The target is a bacteriocin immunity protein from Lactiplantibacillus.

Target sequence: MFLKSKRPAILNQVGDLVQNSTISPAERQLLLAAQKGLASGHYDEQVAQQLKRQLSVLAMNRHLTPAMTSFFIELSRQYLGYGQRGMVSLW

Starting nanobody, numbered sequentially along the chain: QVQLQESGGGLVQAGGSLRLSCKASGIILRRVTTTWYRQAPGKERELVALIDADGITLTVDSVKGRFTISRDNVQNTVYLEMNNLKPEDTAVYYCNAFDGRRNAEYWGQGTQVTVSS

Predicted structure:
């Protein structure tokens, strides 16, 4: 079951992290894209999955800041996912 | 009765390689986030790498390019491939599994990795 009108607390932190002066420009761009997806009504699990994939790629090629590393860990604990099925599968 | 059993640790010279295994029973690792932590003497336990249920990974900067986390769903085992080992990698390495649906966390007993100069 997913609640489109009620965001998990972890995704509410995107707004706060966008304003965090310690994150990199590349990290801020990914957060802004996630924020836009949430505002456009995309499913939270899709937004979280996309953000995790993008941050994973960024971490391989560049450096994640401590704030974003902590956030990634929390996303991975809160949004376990079942691949592409989490949004359309009955659970 | 969830059990996580680490193996593959040992003594290795700097520049060498080891592959750690975390074999699980009572929990399906494909459905949870699995994390490797390590703890050196006198230091706090620290994250090394994680792999989520979808296979998305994160590896911390200190081991990036040298360590790779992976999962074998048939063997229900998560691996940490460690290459170009350095004395500062010496620690007890712990496997952690977190099941977010049950809000349940499990730890292995750890495996010692010792890197001599």
């Amino acid at each position: 079951m997913f609640l489109k009108s009620k965001r998990p607390a972890i995704l509410n932190q995107v707004g706060d992290l966008v304003q965090n002066s310690t994150i990199s420009p590349a990290e801020r761009q990914l957060l802004l894209a996630a924020q836009k997806g949430l505002a456009s009504g995309h499913y939270d699990e899709q937004v979280a999955q996309q953000l995790k994939r993008q941050l994973s790629v960024l971490a391989m090629n560049r450096h994640l800041t401590p704030a974003m590393t902590s956030f990634f860990i929390e996303l991975s604990r809160q949004y376990l996912g079942y691949g592409q099925r989490g949004m359309v599968s009955l659970w | 009765q969830v059990q996580l059993q680490e193996s593959g640790g040992g003594l290795v010279q700097a520049g060498g390689s080891l592959r750690l295994s975390c074999k699980a029973s009572g929990i399906i690792l494909r459905r949870v986030t699995t994390t490797w932590y390590r703890q050196a003497p006198g230091k706090e336990r620290e994250l090394v790498a994680l792999i989520d249920a979808d296979g998305i990974t994160l590896t911390v900067d200190s081991v990036k390019g040298r360590f790779t986390i992976s999962r074998d769903n048939v063997q229900n085992t998560v691996y940490l491939e460690m290459n170009n080992l350095k004395p500062e990698d010496t620690a007890v390495y712990y496997c952690n599994a977190f099941d977010g649906r049950r809000n349940a966390e499990y730890w292995g007993q750890g495996t010692q990795v010792t890197v001599s100069s």

All structures and all effects on binding described here are computed, not measured.

## Design 1: F98->Y

Q: Binder F98, in CDR3, rests against target R77. Were the binder to carry F98->Y, how would it fare?

A: Likely better than the start. Tyrosine keeps the contact with R77, although binder D54 loses a hydrogen bond to the backbone of target G83. A more polar ring may suit the charged arginine, but no new contact explains the gain. This design becomes the parent, the best so far and the basis for further changes.

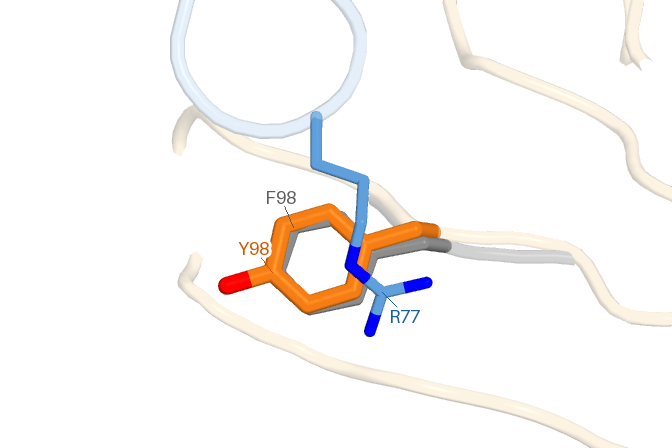
F98->Y beside target R77, with the old side chain gray, the new one orange and the target blue. In every panel, a dashed line is a polar contact in that particular model; the text counts only contacts that most of the models share.

## Design 2: L50->Y/Y98->G

Q: Binder L50, in CDR2, nestles against target F72, I73 and S76, while Y98 meets target R77. Is L50->Y/Y98->G expected to gain or lose affinity?

A: It is expected to lose a great deal, and no reliable binding pose emerges. Tyrosine may crowd a largely hydrophobic patch, while glycine removes the ring beside R77. Either could be responsible.

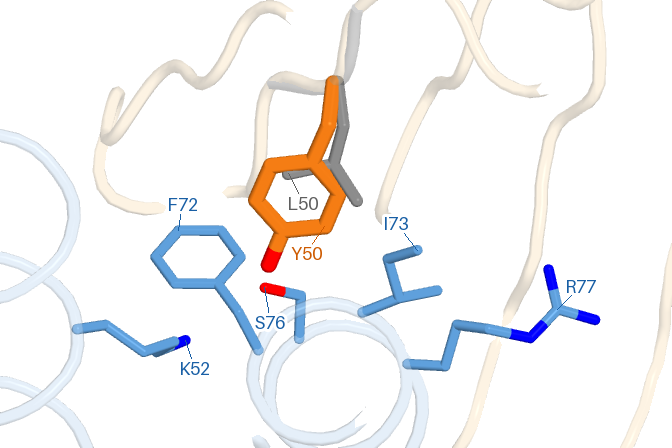
L50->Y overlaid on the parent's pose, near target F72, I73 and S76.

## Design 3: L58->Q

Q: Binder L58, in CDR2, leans on target F72. Does L58->Q help, hurt or make no difference?

A: It is predicted to hurt badly, leaving the binder's placement uncertain. Glutamine is close to leucine in size, so its polar amide is probably a poor partner for the phenyl ring.

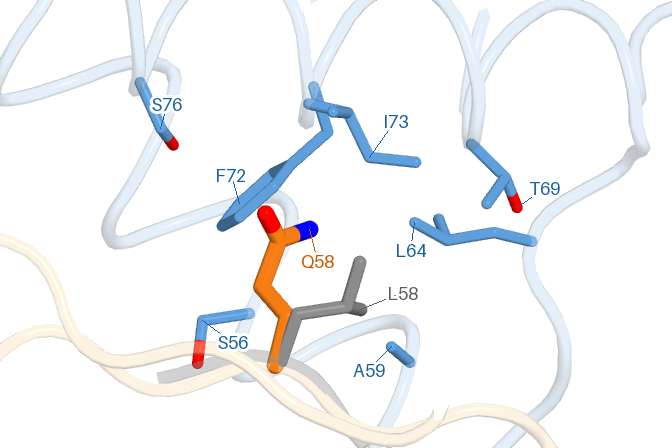
L58->Q overlaid on the parent's pose, near target A59, L64, T69 and F72.

## Design 4: D54->F/I56->E

Q: In CDR2, D54 hydrogen-bonds to target Q49, and I56 lies along target K52 and R53. Should I expect D54->F/I56->E to leave binding intact, or change it?

A: Expect a change, much for the worse, with no convincing complex. Phenylalanine cannot make the hydrogen bond. Glutamate complements the charges of target K52 and R53, but may fit their hydrocarbon stems less well than isoleucine. The two effects cannot be separated here.

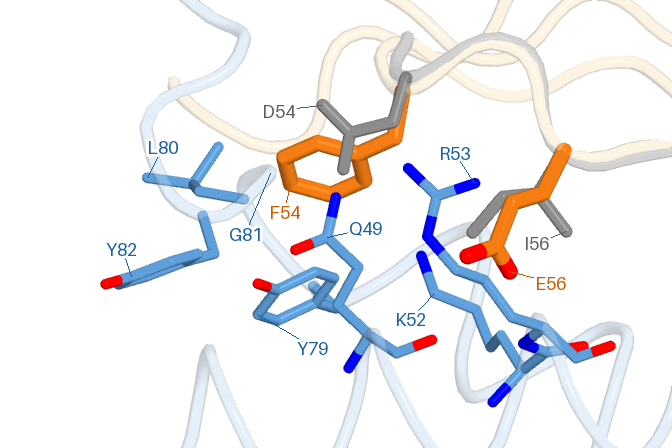
D54->F/I56->E overlaid on the parent's pose, near target Q49, K52 and R53.

## Design 5: E105->D

Q: Binder E105, in CDR3, forms a salt bridge with target R77. How would a binder carrying E105->D compare with the parent?

A: Likely on par. The salt bridge survives, the pose shifts, and binder D52 gains a hydrogen bond to target Q49. Either acid seems able to reach R77. The parent stays as it is.

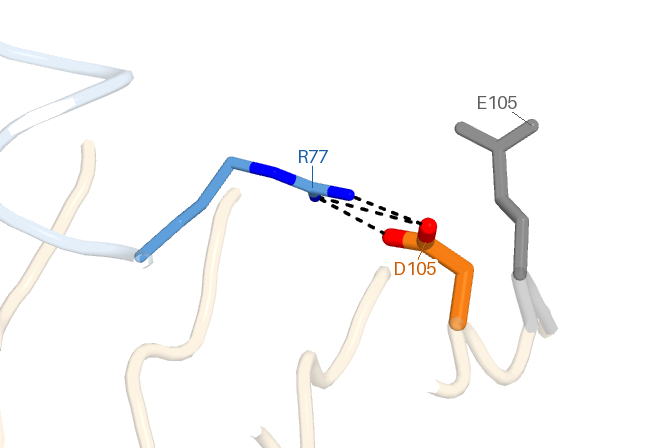
E105->D beside target R77.

## Design 6: T33->D

Q: Binder T33, in CDR1, sits against target S76 and hydrogen-bonds to its backbone. Is affinity predicted to rise or fall with T33->D?

A: It is predicted to fall steeply, and the binder finds no dependable pose. Aspartate cannot donate a hydrogen bond as threonine does, and its charge may be unwelcome so near the target's backbone.

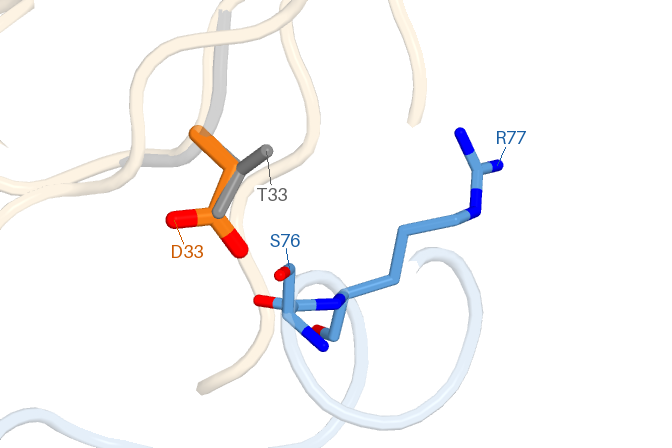
T33->D overlaid on the parent's pose, near target S76 and R77.

## Design 7: R30->E/R101->S

Q: Neither R30 in CDR1 nor R101 in CDR3 touches the target consistently in the parent. How does R30->E/R101->S rate: helpful, harmful or neutral?

A: Harmful, by prediction. The new residues make no lasting contact either, so contacts do not explain the loss. The drop in positive charge or altered loop shapes might contribute.

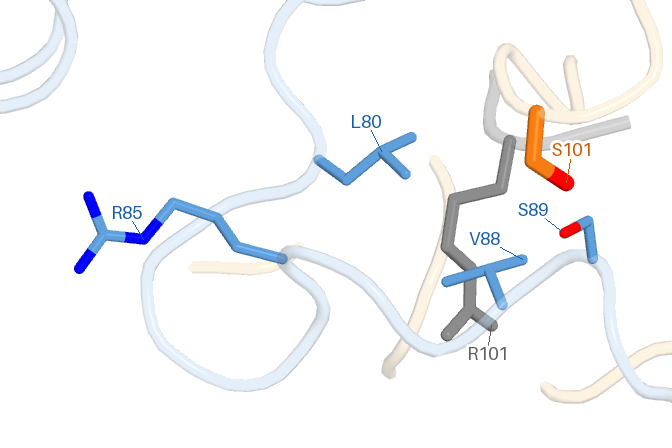
R101->S with target L80, R85, V88 and S89.

## Design 8: A53->L

Q: Binder A53, in CDR2, only grazes target R85. Would A53->L be expected to preserve binding or alter it?

A: It is predicted to weaken binding greatly, and no trustworthy pose results. Leucine may need more room than this spot offers. A light contact need not mean there is space to fill.

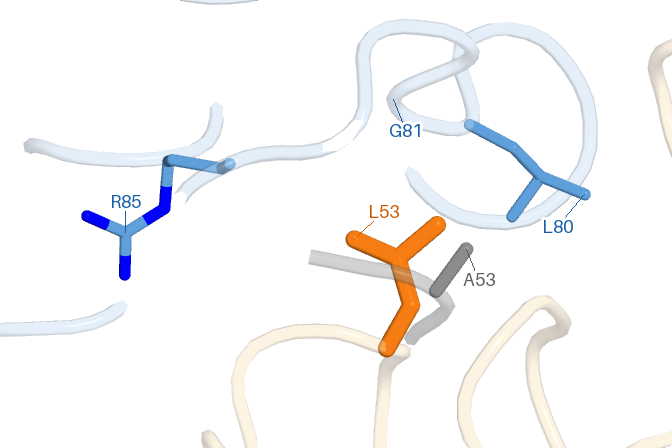
A53->L with target L80, G81 and R85.

## Design 9: D52->L

Q: Binder D52, in CDR2, makes a salt bridge with target K52. Were the binder to carry D52->L, how would it fare?

A: Likely far worse than the parent, with no clear way to dock. Leucine has roughly the shape of aspartate but no charge, which suggests that pairing with the lysine matters.

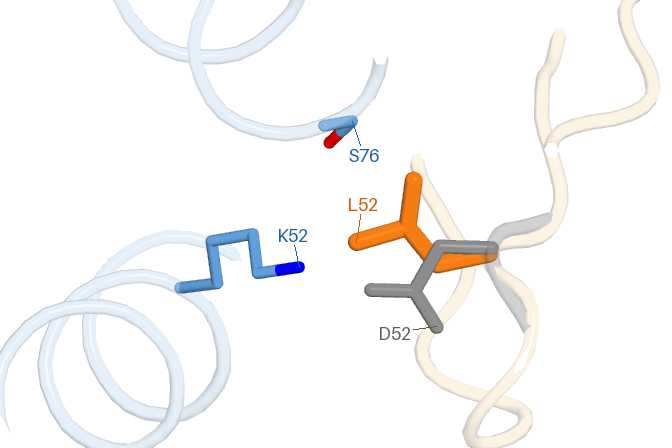
D52->L overlaid on the parent's pose, near target K52 and S76.

## Design 10: R31->Q/I56->L

Q: Binder R31, in CDR1, brushes target R85, and binder I56 rests on target K52 and R53. Is R31->Q/I56->L expected to gain or lose affinity?

A: The prediction is a heavy loss. Binder Q31 skims target L80 and S89, and L56 keeps the partners that isoleucine had, so the contacts offer little explanation. The lost charge or the different branching could be at fault.

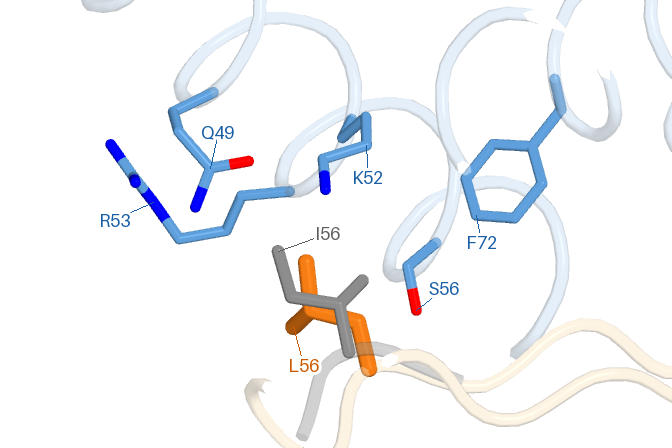
I56->L with target K52, R53, S56 and F72.

## Design 11: L50->F

Q: Binder L50 touches the target helix at F72, I73 and S76. Does L50->F help, hurt or do neither?

A: It hurts predicted binding severely. Phenylalanine keeps those partners, while binder T35 now meets target I73 and binder I56 meets target F72. However, binder K64 loses its contact with target M60. The larger ring may change how the binder sits, which would also fit the result with tyrosine in design 2.

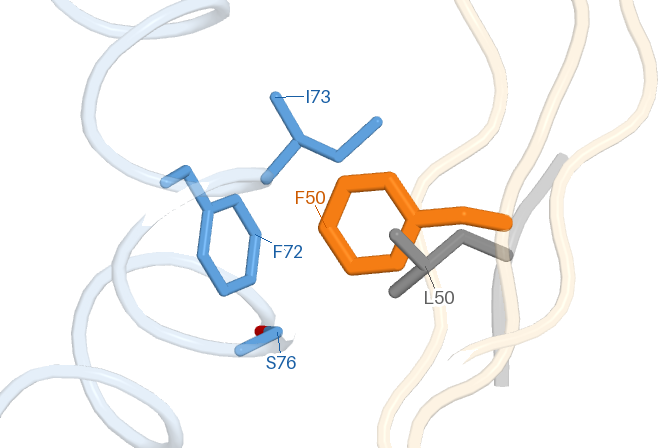
L50->F with target F72, I73 and S76.

## Design 12: G100->K/E105->D

Q: In CDR3, G100 makes only glancing contact with target R77, and E105 forms a salt bridge with it. Should I expect G100->K/E105->D to leave binding intact, or change it?

A: Expect a change for the better. Binder K100 lies against target Q78 and hydrogen-bonds to its backbone, while D105 keeps the salt bridge. Since E105->D alone is about neutral, the gain probably comes from the lysine, whose long side chain reaches where glycine cannot. Both changes pass into the new parent.

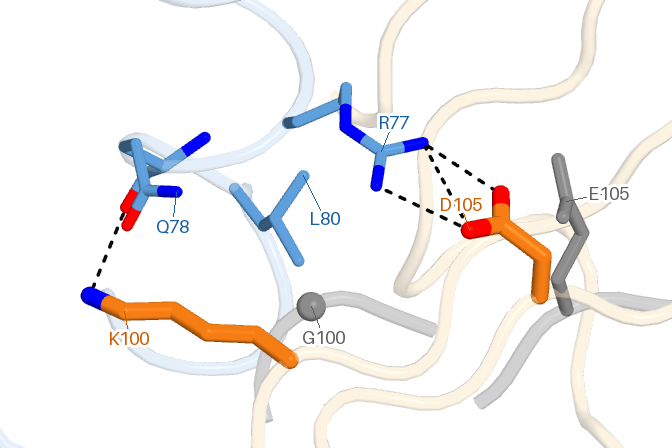
G100->K/E105->D with target R77, Q78 and L80.

## Design 13: G55->A

Q: Binder G55, in CDR2, has no regular partner on the target. How would G55->A fare against the new parent?

A: Likely about the same. Alanine does not engage the target either, and the loop appears to tolerate its methyl group. The change is not carried forward.

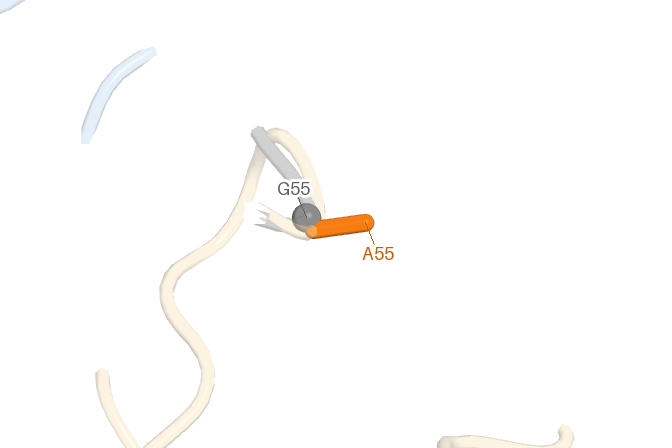
G55->A, with no target residue near enough to draw.

## Design 14: D54->V/Y98->E

Q: Binder D54 hydrogen-bonds to target Q49, and Y98 leans on target R77. Is D54->V/Y98->E predicted to gain or lose affinity?

A: Predicted affinity drops sharply, with no credible pose. Valine cannot supply the hydrogen bond, and glutamate offers R77 an opposite charge but no flat ring to lie against. Either loss, or both, may account for the result.

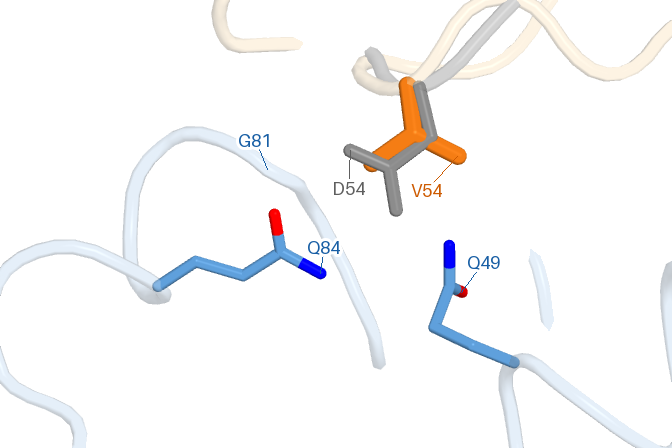
D54->V overlaid on the parent's pose, near target Q49, G81 and Q84.

## Design 15: D52->V/L58->I

Q: Binder D52 now hydrogen-bonds to target Q49 as well as pairing with target K52, and binder L58 touches target F72. Is D52->V/L58->I helpful, harmful or neutral?

A: Very harmful in the prediction, which cannot place the binder reliably. Given design 9, removing the acid could be enough to explain this, so the effect of isoleucine at position 58 remains unknown.

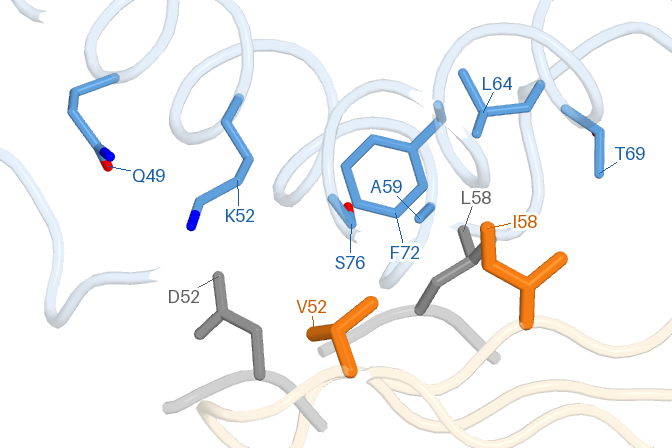
D52->V/L58->I with target Q49, K52 and F72.

## Design 16: L58->F/Y98->F

Q: Binder L58 sits against target F72, and Y98 against target R77. Is L58->F/Y98->F expected to leave binding as it is, or shift it?

A: Predicted binding shifts much for the worse. Binder F58 reaches target A59 and T69 as well as F72, and F98 still meets target R77. Yet binder L50 parts from target F72, and binder K64 no longer rests on target M60. Extra bulk at position 58 may displace these neighbours, though the design also undoes the favorable F98->Y.

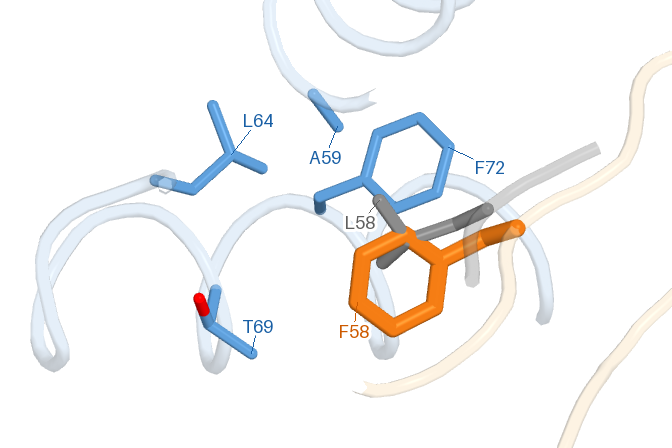
L58->F with target A59, L64, T69 and F72.

## The resulting binder

The best overall is design 12, which carries F98->Y/G100->K/E105->D and is predicted to bind far better than the start. Confidence in its modelled interface is moderate.

Final sequence: QVQLQESGGGLVQAGGSLRLSCKASGIILRRVTTTWYRQAPGKERELVALIDADGITLTVDSVKGRFTISRDNVQNTVYLEMNNLKPEDTAVYYCNAYDKRRNADYWGQGTQVTVSS

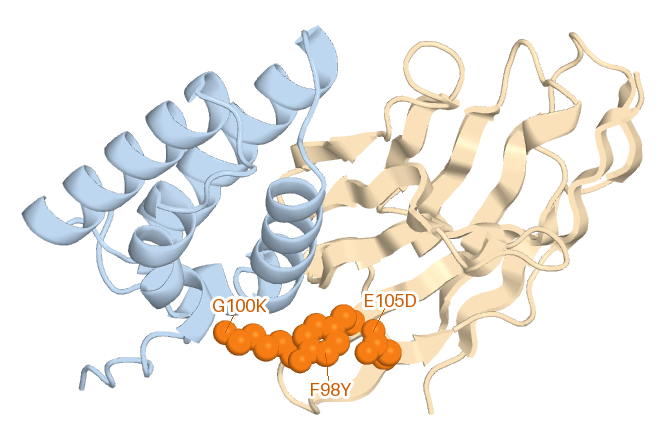
The whole final complex, with the target pale blue, the binder pale orange and the side chains changed by F98->Y/G100->K/E105->D as orange spheres.

## What this target wants

The predictions favor medium-sized hydrophobic side chains against target F72 and I73, supplied by binder L47, L50 and L58, with I56 along target K52 and R53. Around them they favor well-placed polar groups: an acid at binder position 52 for target K52, D54 for target Q49, and T33 for the backbone of target S76. Binder T57 and K64 also make hydrogen bonds, but no design varies them.

In CDR3, the predictions favor tyrosine at 98 and either acid at 105 for target R77, together with lysine at 100 to reach target Q78.

They argue against aromatic bulk at binder position 50, leucine at 53, a polar amide at 58, aspartate at 33 and removal of the acid at 52. Changes at 30, 31, 54, 56 and 101 fare poorly too, but appear only in pairs, so their individual effects are uncertain. Around target F72, the predictions favor keeping the existing fit over adding contacts with larger side chains.